# Reading a ClpS Minibinder, Trial by Trial

Target: ATP-dependent Clp protease adapter protein ClpS, from Cyanophyceae.

Target sequence: MPVETIQQSSTSTIRKPAPRYRVLLHNDDFNSMEYVVETLVKTVSSLTVPQAVSIMMEAHTNGTGLVIICAQEHAEFYSDTLKAHGLTSSIEPDE

Starting binder sequence: SMTKEEQKQNEAELQYITFLTLSIIAAEDGDIARFNKVQDENAGAGLSISIETEAELKKAKAMLRKALMDYPEFMKEVAKNQ

Here is the predicted structure of the unmutated complex.
Amino acid sequence: MPVETIQQSSTSTIRKPAPRYRVLLHNDDFNSMEYVVETLVKTVSSLTVPQAVSIMMEAHTNGTGLVIICAQEHAEFYSDTLKAHGLTSSIEPDE
Amino acid sequence: SMTKEEQKQNEAELQYITFLTLSIIAAEDGDIARFNKVQDENAGAGLSISIETEAELKKAKAMLRKALMDYPEFMKEVAKNQ
Repeated sequence: MPVETIQQSSTSTIRKPAPRYRVLLHNDDFNSMEYVVETLVKTVSSLTVPQAVSIMMEAHTNGTGLVIICAQEHAEFYSDTLKAHGLTSSIEPDE
Repeated sequence: SMTKEEQKQNEAELQYITFLTLSIIAAEDGDIARFNKVQDENAGAGLSISIETEAELKKAKAMLRKALMDYPEFMKEVAKNQ
């Protein structure tokens, strides 16, 4: 039998805050404005229509609009879903 | 900054855009209850639309496209007057 000389810590694991990621929408000329707004609202249920309009306009004007800031797993899901609907999207760390 | 009048117009434009977007989504989903709720919630603003056919859906989308095209022009006019 191995000797039980290794003391297992009973302290709770202190979780570091999960890194946050920006979900970005990039301008494109292939999708209509109404399709972009509709797709944003359907993909990211926390967005209101005015927020989706603002994001679409930001992407149009500046090349990139910020959709949402969230944990990496959710950001990947949102960006992948937007891309599956034909939009251009990426994520980056929120630093 | 926007005047009180400009803020009211901006809110009206966004309400119209929101009304069209949510009506189209509910119609595409076949969600009659949600569609009727959108109509009821916006009737006080004088907003109403029927989307029962594919032709009506195409028209609603065209109205939304026009509203979305016009909104950046409104915002350009607001900035120019400041």

Structures and outcomes alike are computed predictions here; no assay has measured any of them.

## 1. p.Thr18Met/p.Tyr71Val

Q: The parent sequence is always the best design so far, and here it is the starting design. What happens when Thr18, on the binder's first helix, becomes Met and Tyr71, on its third helix, becomes Val?

A: The double edit is expected to be a much weaker binder, so the parent sequence stays as it is. In the parent, Thr18 rests against the target's Val49, and Tyr71 lies against the target's Val53 and Met57. With both edits in place the complex is no longer modelled with confidence, so the new contacts cannot be read. One possible reason is that Val, smaller than Tyr and without its ring, covers less of the greasy surface at Val53 and Met57. The two edits come together, so neither can be blamed alone.

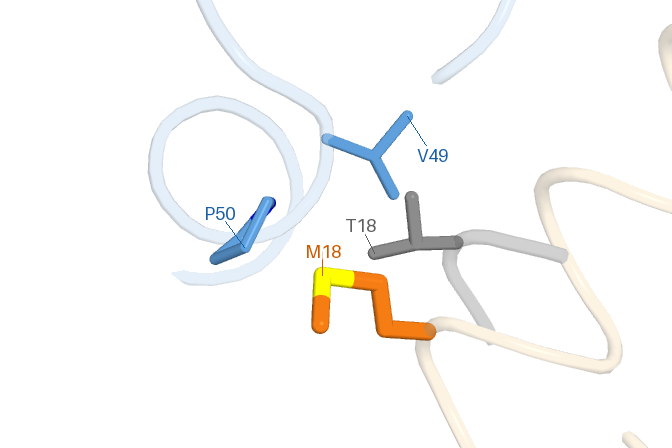
Close-up of p.Thr18Met, with the old side chain in gray, the new one in orange and the target's Val49 and Pro50 in blue. The close-ups each come from a single predicted structure, whose polar contacts are dashed; a bond that most other predictions lack is treated as absent in the text.

## 2. p.Glu28Lys/p.Pro72Met/p.Met75Lys

Q: Glu28 sits on the binder's first helix; Pro72 and Met75 sit on its third. What do Lys, Met and Lys do in their places?

A: The triple edit is expected to be a stronger binder, and it becomes the new parent sequence. Before, the binder's Glu28 sits near the target's Glu38, two negative charges side by side, while Pro72 and Met75 only graze the target's Met57. Afterwards, Met72 reaches the target's Met33, Met56, Met57 and His60, and Lys75 lies along Met57. Lys28 makes no lasting contact, but the clash of like charges is gone. The neighboring Met69 of the binder also picks up Met33. A long, greasy Met probably suits this Met-rich patch, although the trial does not separate its share from that of the two charge changes.

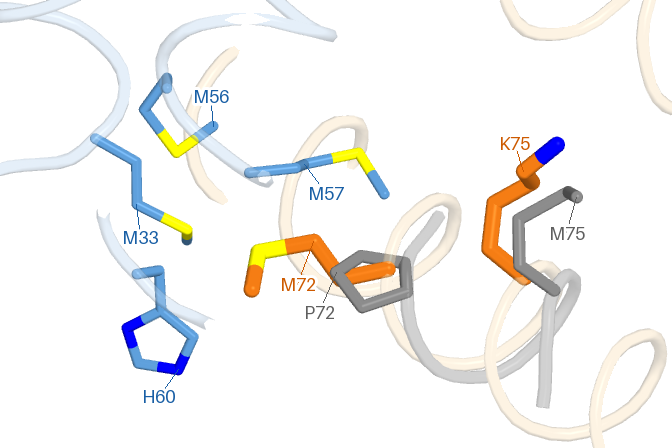
Close-up of p.Pro72Met and p.Met75Lys beside the target's Met33, Met56, Met57 and His60.

## 3. p.Gln7Arg/p.Met72Pro

Q: Gln7 lies near the start of the binder's first helix, and Met72 is on the third. What follows when they become Arg and Pro?

A: This pair is computed to be strongly unfavorable, and the parent sequence is kept. Gln7 has no lasting contact with the target, whereas Met72 touches the target's Met33, Met56, Met57 and His60. The model of the edited complex is too uncertain to show what replaces those contacts. Pro is shorter than Met and fits poorly within a helix, which may cost the binder its hold on the Met-rich patch. That cannot be the whole story, since the starting design also carries Pro72 and is still modelled in place.

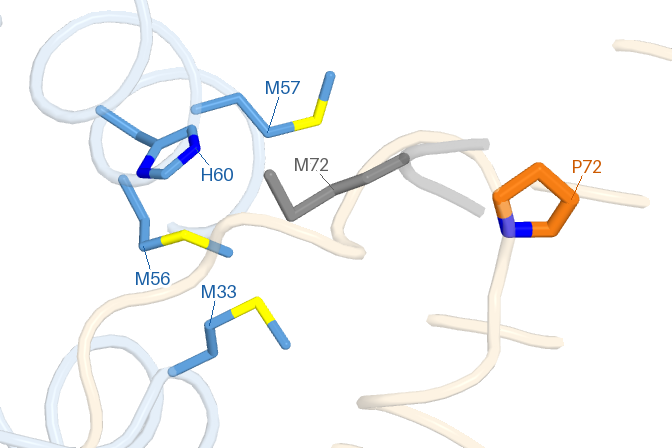
Close-up of p.Met72Pro, laid onto the earlier design's pose, with the target's Met33, Met56, Met57 and His60.

## 4. p.Ile24His/p.Arg65Asn/p.Leu68Trp

Q: Ile24 is on the binder's first helix, and Arg65 and Leu68 are on its third. How does the design fare with His, Asn and Trp there?

A: It is expected to be a far weaker binder, and the parent sequence does not change. In the parent, Arg65 pairs its positive charge with the target's Glu34. Leu68 nestles among the target's Met33, Glu34, Val37 and Val53, while Ile24 only brushes Glu38. No reliable placement emerges for the edited binder. Asn carries no charge, so the attraction to Glu34 is presumably lost. The much larger Trp and the His may matter as well, and the trial cannot apportion the damage.

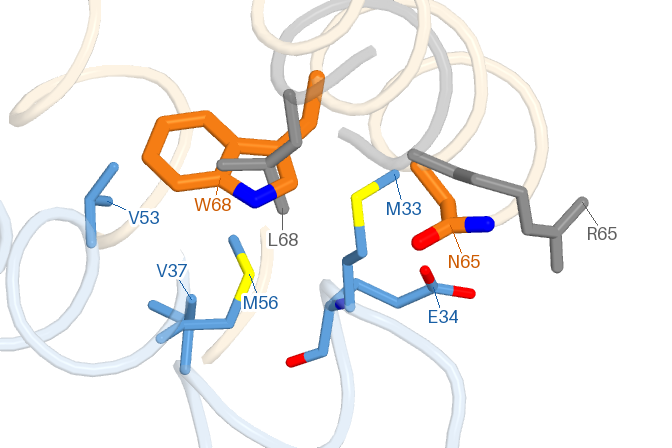
Close-up of p.Leu68Trp and p.Arg65Asn, laid onto the earlier design's pose, with the target's Met33, Glu34, Val37, Val53 and Met56.

## 5. p.Ala62Lys/p.Lys75Met

Q: Both positions are on the binder's third helix. What changes when Ala62 becomes Lys and Lys75 becomes Met?

A: Very little: the pair is expected to bind about as well as the parent sequence, which is retained. Position 62 makes no lasting contact with the target either before or after. At position 75, Lys and Met both lie against the target's Met57. Both are long side chains with a greasy stretch, which may be why they can stand in for each other here.

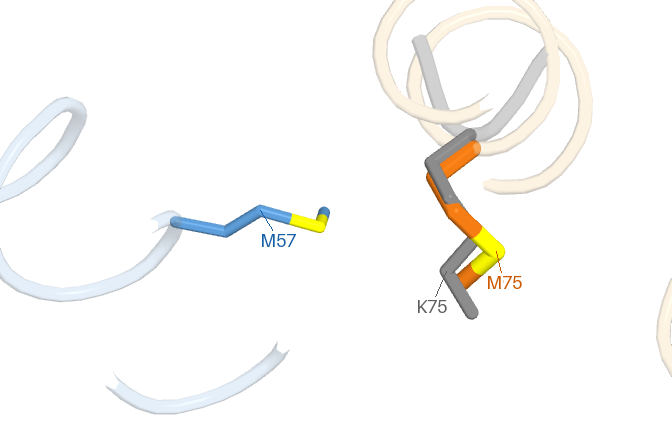
Close-up of p.Lys75Met beside the target's Met57.

## 6. p.Thr21Phe/p.Ile25Trp

Q: Thr21 and Ile25 are one turn apart on the binder's first helix. What do two large aromatic residues do there?

A: They are computed to be strongly unfavorable together, and the parent sequence stands. Phe21 actually touches more of the target than Thr21 does, reaching Val37, Glu38 and Val41 as well as Val49. Trp25, however, keeps only Lys42, where Ile25 also meets Glu38 and Val41. On the third helix, the binder's Leu68 loses its contact with Val37. The added bulk may crowd this part of the interface, so that contacts gained in one place are paid for in another.

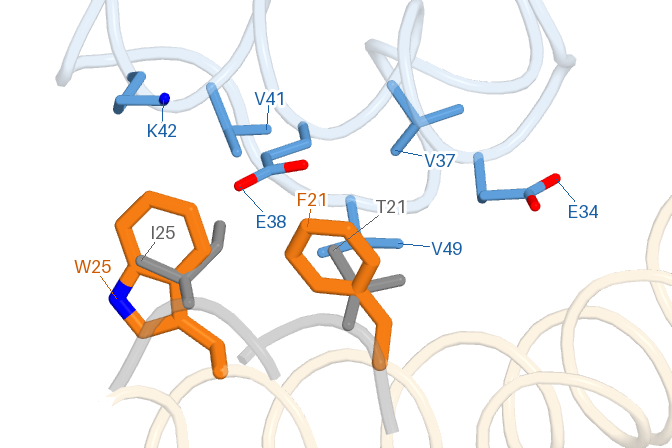
Close-up of p.Thr21Phe and p.Ile25Trp with the target's Glu34, Val37, Glu38, Val41, Lys42 and Val49.

## 7. p.Thr18Val/p.Thr21Met/p.Leu22Met

Q: These three neighbors on the binder's first helix all become purely greasy or stay so. What is the result?

A: The triple edit is expected to be a much weaker binder, so the parent sequence carries on. All three original residues touch the target's Val49. Val18 moves to Pro50, Met21 adds Glu34 and Val37 to Val49, and Met22 holds on to Val49. The binder's Lys28 even gains a salt bridge with Glu38. Against that, Leu14 lets go of Pro50, and Ile25 loses Val41 and Lys42. The contacts show gains as well as losses and do not explain so large a drop.

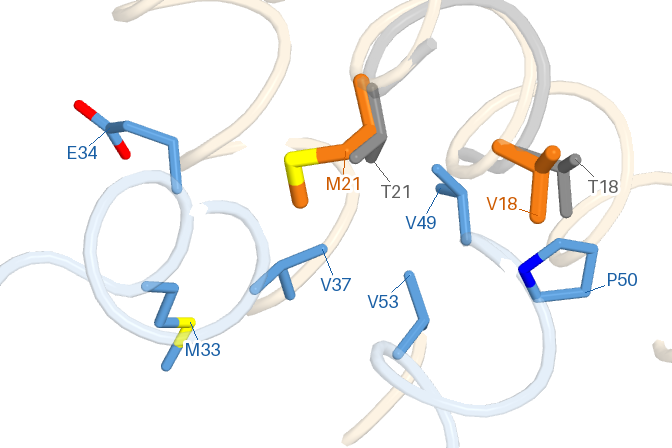
Close-up of p.Thr21Met and p.Thr18Val, with the old binder laid onto the new pose, beside the target's Met33, Glu34, Val37, Val49, Pro50 and Val53.

## 8. p.Thr18Ala/p.Ile25Asp/p.Leu68Met

Q: Thr18 and Ile25 belong to the binder's first helix and Leu68 to its third. What becomes of the design with Ala, Asp and Met?

A: It is computed to be strongly unfavorable, and the parent sequence remains. Before the edits, Thr18 touches the target's Val49, Ile25 lies against Glu38, Val41 and Lys42, and Leu68 fills the space between Met33, Glu34, Val37 and Val53. Afterwards the binder cannot be placed with confidence. Asp25 would bring a negative charge close to the target's Glu38, which is a likely source of trouble, but the three edits are not tested apart.

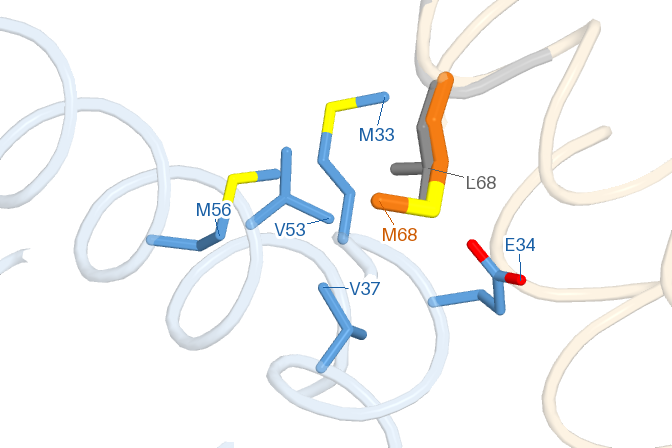
Close-up of p.Leu68Met, laid onto the earlier design's pose, with the target's Met33, Glu34, Val37, Val53 and Met56.

## 9. p.Leu22Phe/p.Leu64Tyr

Q: Leu22 is on the binder's first helix, and Leu64 is on its third. Can aromatic residues replace them?

A: The pair is expected to be a weaker binder, and the parent sequence is kept. Phe22 still touches the target's Val49, as Leu22 does, but Tyr64 gives up the contact that Leu64 has with Glu34. The whole binder also shifts. Its Thr18 and Thr21 leave Val49, and its Leu14 trades Pro50 for Val53 and Ser54, while Glu13 reaches Met57. The larger rings may not fit in the space the leucines occupy, though which one matters more is unknown.

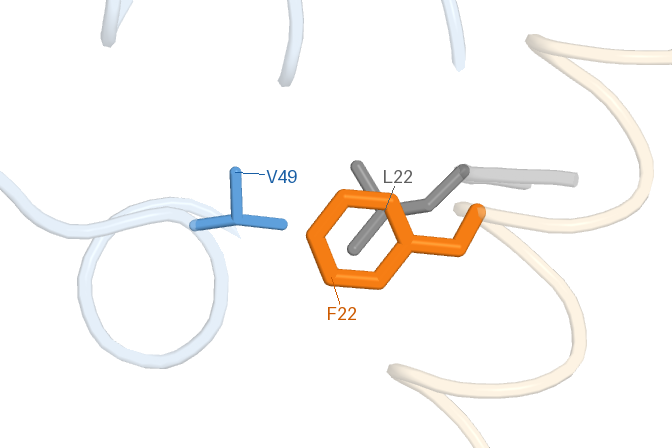
Close-up of p.Leu22Phe, with the old binder laid onto the new pose, beside the target's Val49.

## 10. p.Thr18Tyr/p.Arg65Asp

Q: What happens when Thr18, on the binder's first helix, becomes Tyr and Arg65, on the third, becomes Asp?

A: The double edit is expected to be a far weaker binder, leaving the parent sequence in place. Thr18 starts out against the target's Val49, and Arg65 forms a salt bridge with the target's Glu34. No trustworthy arrangement is modelled after the edits. Asp reverses the charge at position 65, so attraction to Glu34 probably turns into repulsion. The much bulkier Tyr18 may contribute too.

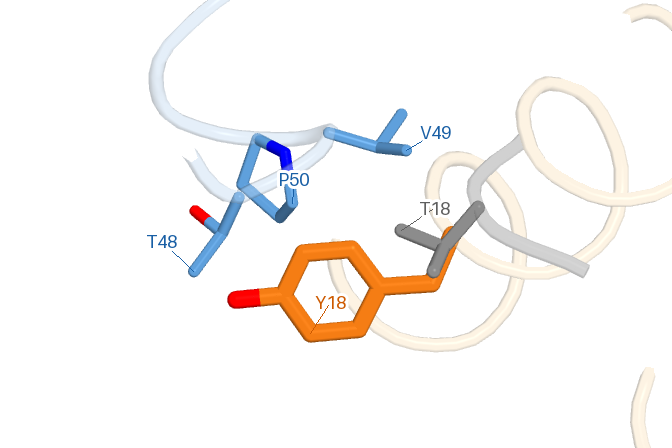
Close-up of p.Thr18Tyr, laid onto the earlier design's pose, with the target's Thr48, Val49 and Pro50.

## 11. p.Ile24Tyr/p.Tyr71Val

Q: Here Val is placed at position 71 on the binder's third helix, now alongside Tyr in place of Ile24 on the first. How does this pair do?

A: It is computed to be strongly unfavorable, and the parent sequence is unchanged. Tyr24 gains a contact with the target's Glu34, where Ile24 merely brushes Glu38. Val71 makes no lasting contact, whereas Tyr71 covers Val53 and Met57. The binder shifts, and its Thr18 and Thr21 both leave Val49. As in the first trial, the loss of a large aromatic side chain at position 71 may weaken the grip on this greasy patch, but again a second edit is present.

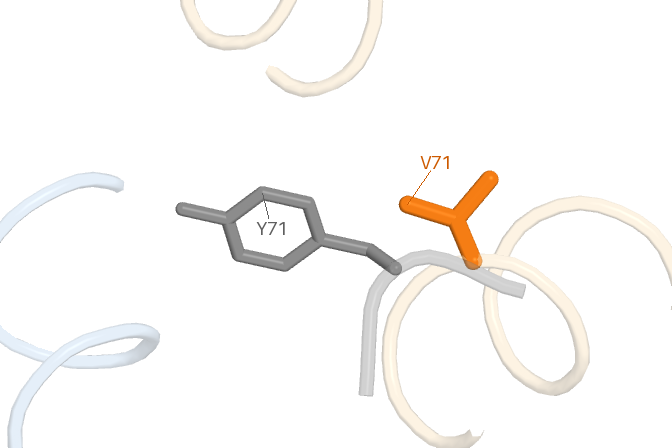
Close-up of p.Tyr71Val, with the old binder laid onto the new pose and no target residue near enough to be drawn.

## 12. p.Leu68Pro/p.Tyr71Glu

Q: Leu68 and Tyr71 are close neighbors on the binder's third helix. What do Pro and Glu do there?

A: Together they are expected to make a much weaker binder, and the parent sequence holds. Neither new residue keeps a lasting contact. Leu68 gives up the target's Met33, Glu34, Val37 and Val53, and Tyr71 gives up Val53 and Met57. The binder settles differently, with Glu13 on Met57 and Leu14 on Val53 and Ser54. A charged Glu is a poor match for greasy Val53 and Met57, and Pro tends to disturb a helix, so either edit could plausibly do harm.

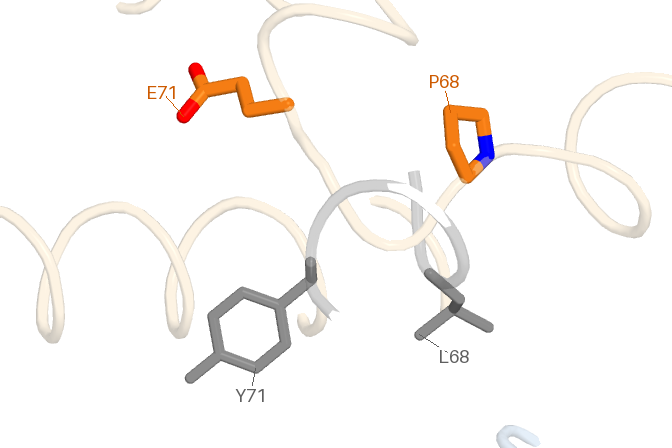
Close-up of p.Leu68Pro and p.Tyr71Glu, with the old binder laid onto the new pose and no target residue near enough to be drawn.

## 13. p.Leu22Gln/p.Arg65Lys/p.Leu68Phe

Q: Leu22 lies on the binder's first helix, and Arg65 and Leu68 lie on its third. How well do Gln, Lys and Phe serve?

A: The triple edit is computed to be unfavorable, and the parent sequence stays. Gln22 still touches the target's Val49, and Lys65 keeps the salt bridge with Glu34. Phe68 holds Met33 and adds Met56, but loses Glu34, Val37 and Val53. The binder shifts as well, taking Thr18 and Thr21 away from Val49. Since the charge pairing survives, the poorer fit of Phe at position 68 is a reasonable suspect, though not an isolated one.

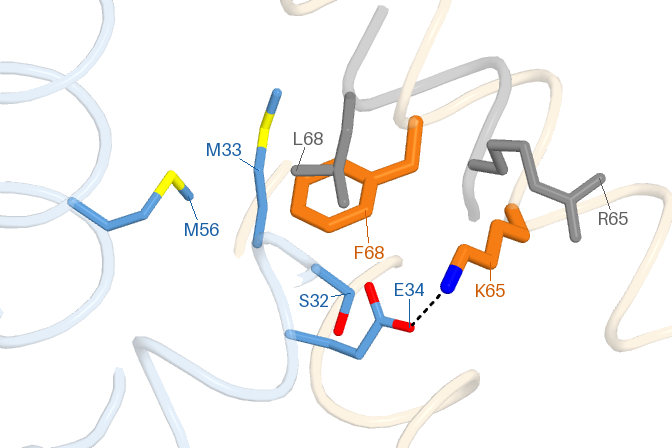
Close-up of p.Leu68Phe and p.Arg65Lys, with the old binder laid onto the new pose, beside the target's Ser32, Met33, Glu34 and Met56.

## 14. p.Val38Ile/p.Met69Glu

Q: Val38 is on the binder's second helix, and Met69 is on its third. What do Ile and Glu bring?

A: The pair is expected to be a stronger binder and becomes the new parent sequence. Position 38 has no lasting contact with the target before or after. Met69 rests on the target's Met33, and Glu69 barely reaches it. The binder shifts: Thr18 and Thr21 leave Val49, while Glu13 gains Met57 and Leu14 gains Val53 and Ser54. Much the same shift accompanies weaker predictions in earlier trials, so it does not account for the gain. The contacts leave this improvement unexplained.

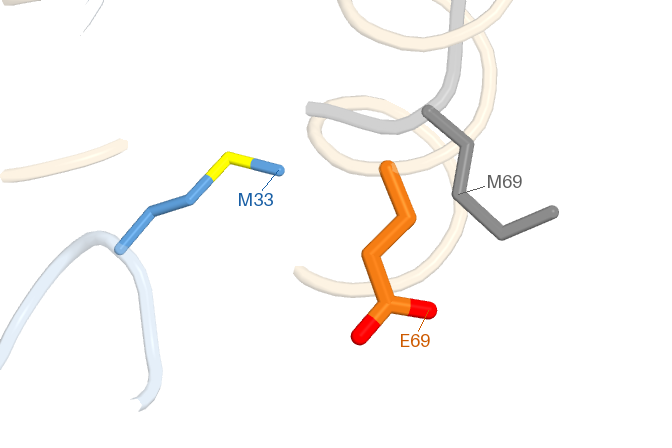
Close-up of p.Met69Glu, with the old binder laid onto the new pose, beside the target's Met33.

## 15. p.Leu14Ile/p.Ile24Arg

Q: Both residues are on the binder's first helix. What happens when Leu14 becomes Ile and Ile24 becomes Arg?

A: This double edit is computed to be strongly unfavorable, and the parent sequence is retained. In the parent, Leu14 touches the target's Pro50, Val53 and Ser54; Ile14 keeps only Pro50. Arg24 forms a salt bridge with the target's Glu34, but the binder's Arg65 loses its own. The new charge pair thus seems to replace an old one rather than add to it. Thr21 and Lys75 also lose contacts, with Val53 and Met57 respectively.

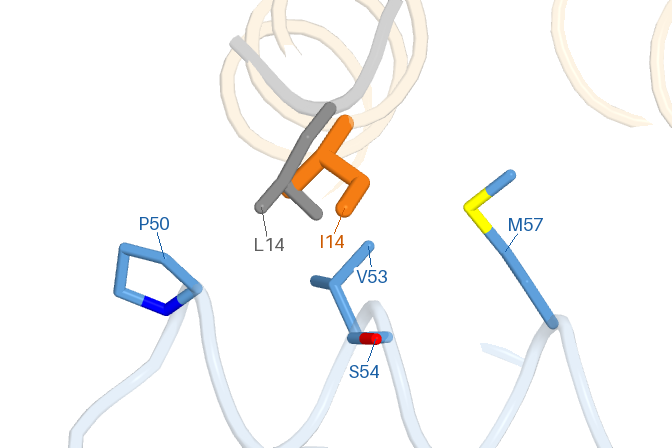
Close-up of p.Leu14Ile with the target's Pro50, Val53, Ser54 and Met57.

## 16. p.Leu22Val/p.Ile25Tyr

Q: Leu22 and Ile25 share the binder's first helix. How does the design respond to Val and Tyr?

A: It is expected to be a weaker binder, so the parent sequence remains. Val22 hardly reaches the target's Val49, which Leu22 touches firmly. Tyr25 gives up the packing of Ile25 on Glu34 and Glu38, but its side chain hydrogen-bonds to the backbone of Glu38 and lies against Val41 and Lys42. The binder shifts, returning Thr18 and Thr21 to Val49 and pulling Glu13 off Met57. Val is shorter than Leu, which may explain the thinner contact at position 22; the new hydrogen bond evidently does not make up the difference in the prediction.

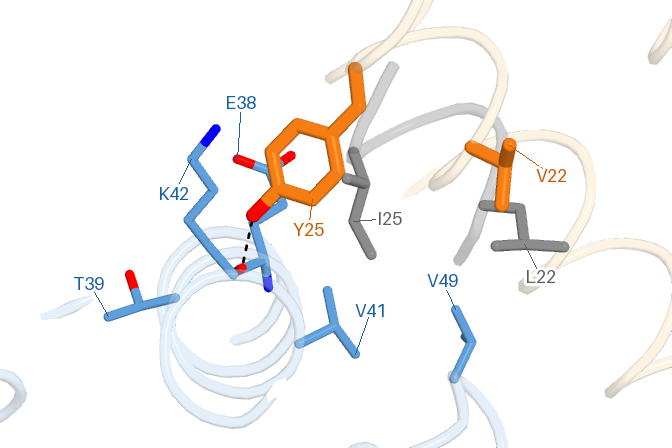
Close-up of p.Ile25Tyr and p.Leu22Val, with the old binder laid onto the new pose, beside the target's Glu38, Thr39, Val41, Lys42 and Val49.

## 17. p.Glu13Gln/p.Lys61Leu

Q: Glu13 is on the binder's first helix, and Lys61 is on its third. What follows when each charge gives way to an uncharged side chain?

A: The pair is computed to be favorable, and it becomes the new parent sequence. Glu13 touches the target's Met57, while Gln13 makes no lasting contact. Lys61 has none to begin with, and Leu61 only skims Glu34. The binder shifts so that Thr18 and Thr21 sit on Val49 again and Ile25 regains Val41, while Leu14 loses Val53 and Ser54. With contacts both won and lost, the cause of the gain stays open.

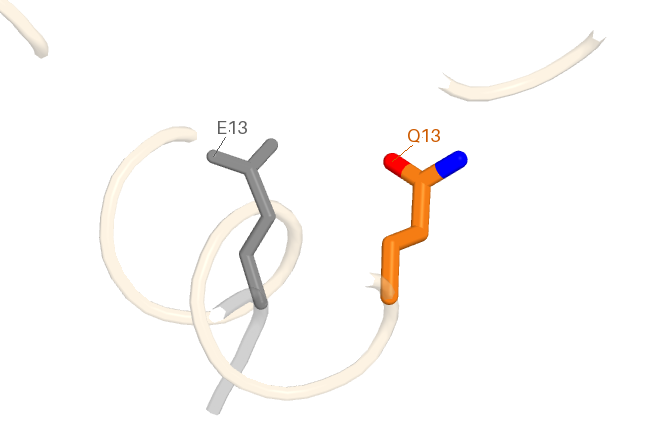
Close-up of p.Glu13Gln, with the old binder laid onto the new pose and no target residue near enough to be drawn.

## 18. p.Ile17Arg/p.Lys28Pro

Q: Ile17 and Lys28 are both on the binder's first helix. What do Arg and Pro do in their places?

A: The double edit is expected to be a far weaker binder, and the parent sequence stays. Ile17 just skims the target's Val49 and Val53. Lys28 lies against the target's Glu38 and forms a salt bridge with it. Once edited, the complex has no dependable model. Pro cannot supply the positive charge that Glu38 attracts, and it suits a helix badly, so its harm is plausible; Arg17 may add to it.

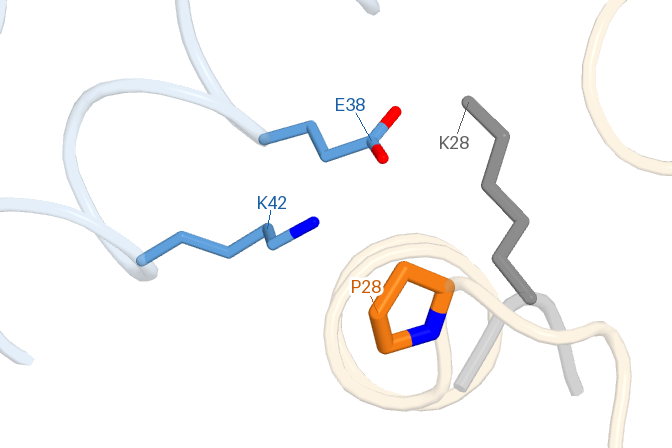
Close-up of p.Lys28Pro, laid onto the earlier design's pose, with the target's Glu38 and Lys42.

## 19. p.Leu61Ile/p.Arg65Leu

Q: Both positions are on the binder's third helix. What happens when Leu61 becomes Ile and Arg65 becomes Leu?

A: The pair is computed to be strongly unfavorable, and the parent sequence is kept. Leu61 barely meets the target's Glu34, while Arg65 lies against it. The edited complex cannot be modelled with confidence. Leu has no charge to offer the acidic Glu34, which may be why it serves poorly at position 65, although Ile61 is changed at the same time.

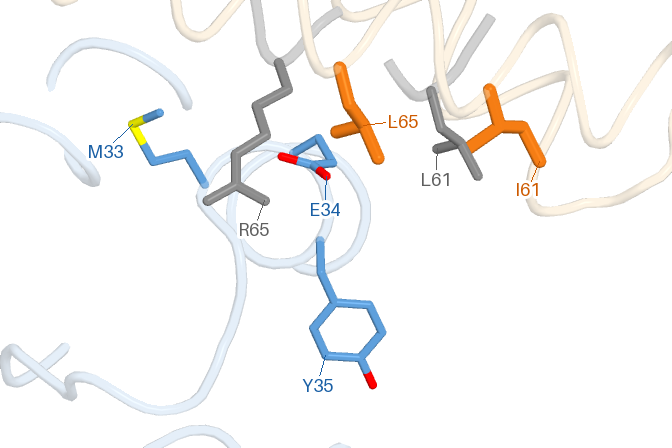
Close-up of p.Arg65Leu and p.Leu61Ile, laid onto the earlier design's pose, with the target's Met33, Glu34 and Tyr35.

## The best design

The best design is the parent sequence that emerges from trial 17. It combines the edits of trials 2, 14 and 17, and it is expected to be a much stronger binder than the starting design.

Final binder sequence: SMTKEEQKQNEAQLQYITFLTLSIIAAKDGDIARFNKIQDENAGAGLSISIETEAELKKALAMLRKALEDYMEFKKEVAKNQ

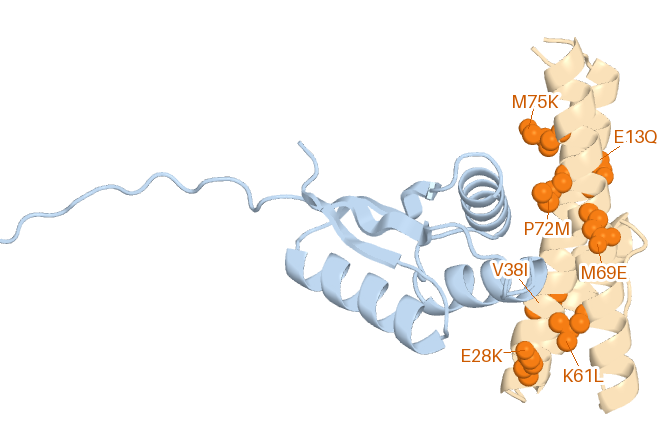
The whole final complex, with the target in pale blue, the binder in pale orange and the side chains that differ from the start as orange spheres.

## What this target wants from a binder

The predictions favor two binder helices lying against a largely greasy surface with acidic spots. On the third helix, Leu68 sits among the target's Met33, Glu34, Val37 and Val53. Trp, Met, Pro and Phe all accompany weaker predictions there, always with other edits. Tyr71 covers Val53 and Met57, and neither Val nor Glu replaces it successfully in the pairs tried. Position 72 favors a long, greasy Met facing the target's methionines, while position 75 appears to accept Lys or Met.

On the first helix, Leu14 meets Pro50, and Thr18, Thr21 and Leu22 meet Val49. Ile25 lies by Glu38, Val41 and Lys42. Every set of edits that touches these five positions is predicted to be weaker, so the original residues are the safest choice, even when a replacement appears to gain contacts.

Charge matters at the acidic spots. The predictions favor a positive side chain at position 65, facing Glu34, and at position 28, facing Glu38. Asn, Asp and Leu at position 65 all come with large predicted losses. Lys keeps the salt bridge there, but it is tested only within a weaker triple edit.

The advice on what to avoid follows: no negative charge facing Glu34 or Glu38, no Pro at helix positions 28, 68 or 72, and no extra bulk at Thr18 or Thr21. Because every trial combines edits, these are leanings rather than proofs. The gains that come with Ile38, Glu69, Gln13 and Leu61 are worth keeping, but the contacts do not say why they help.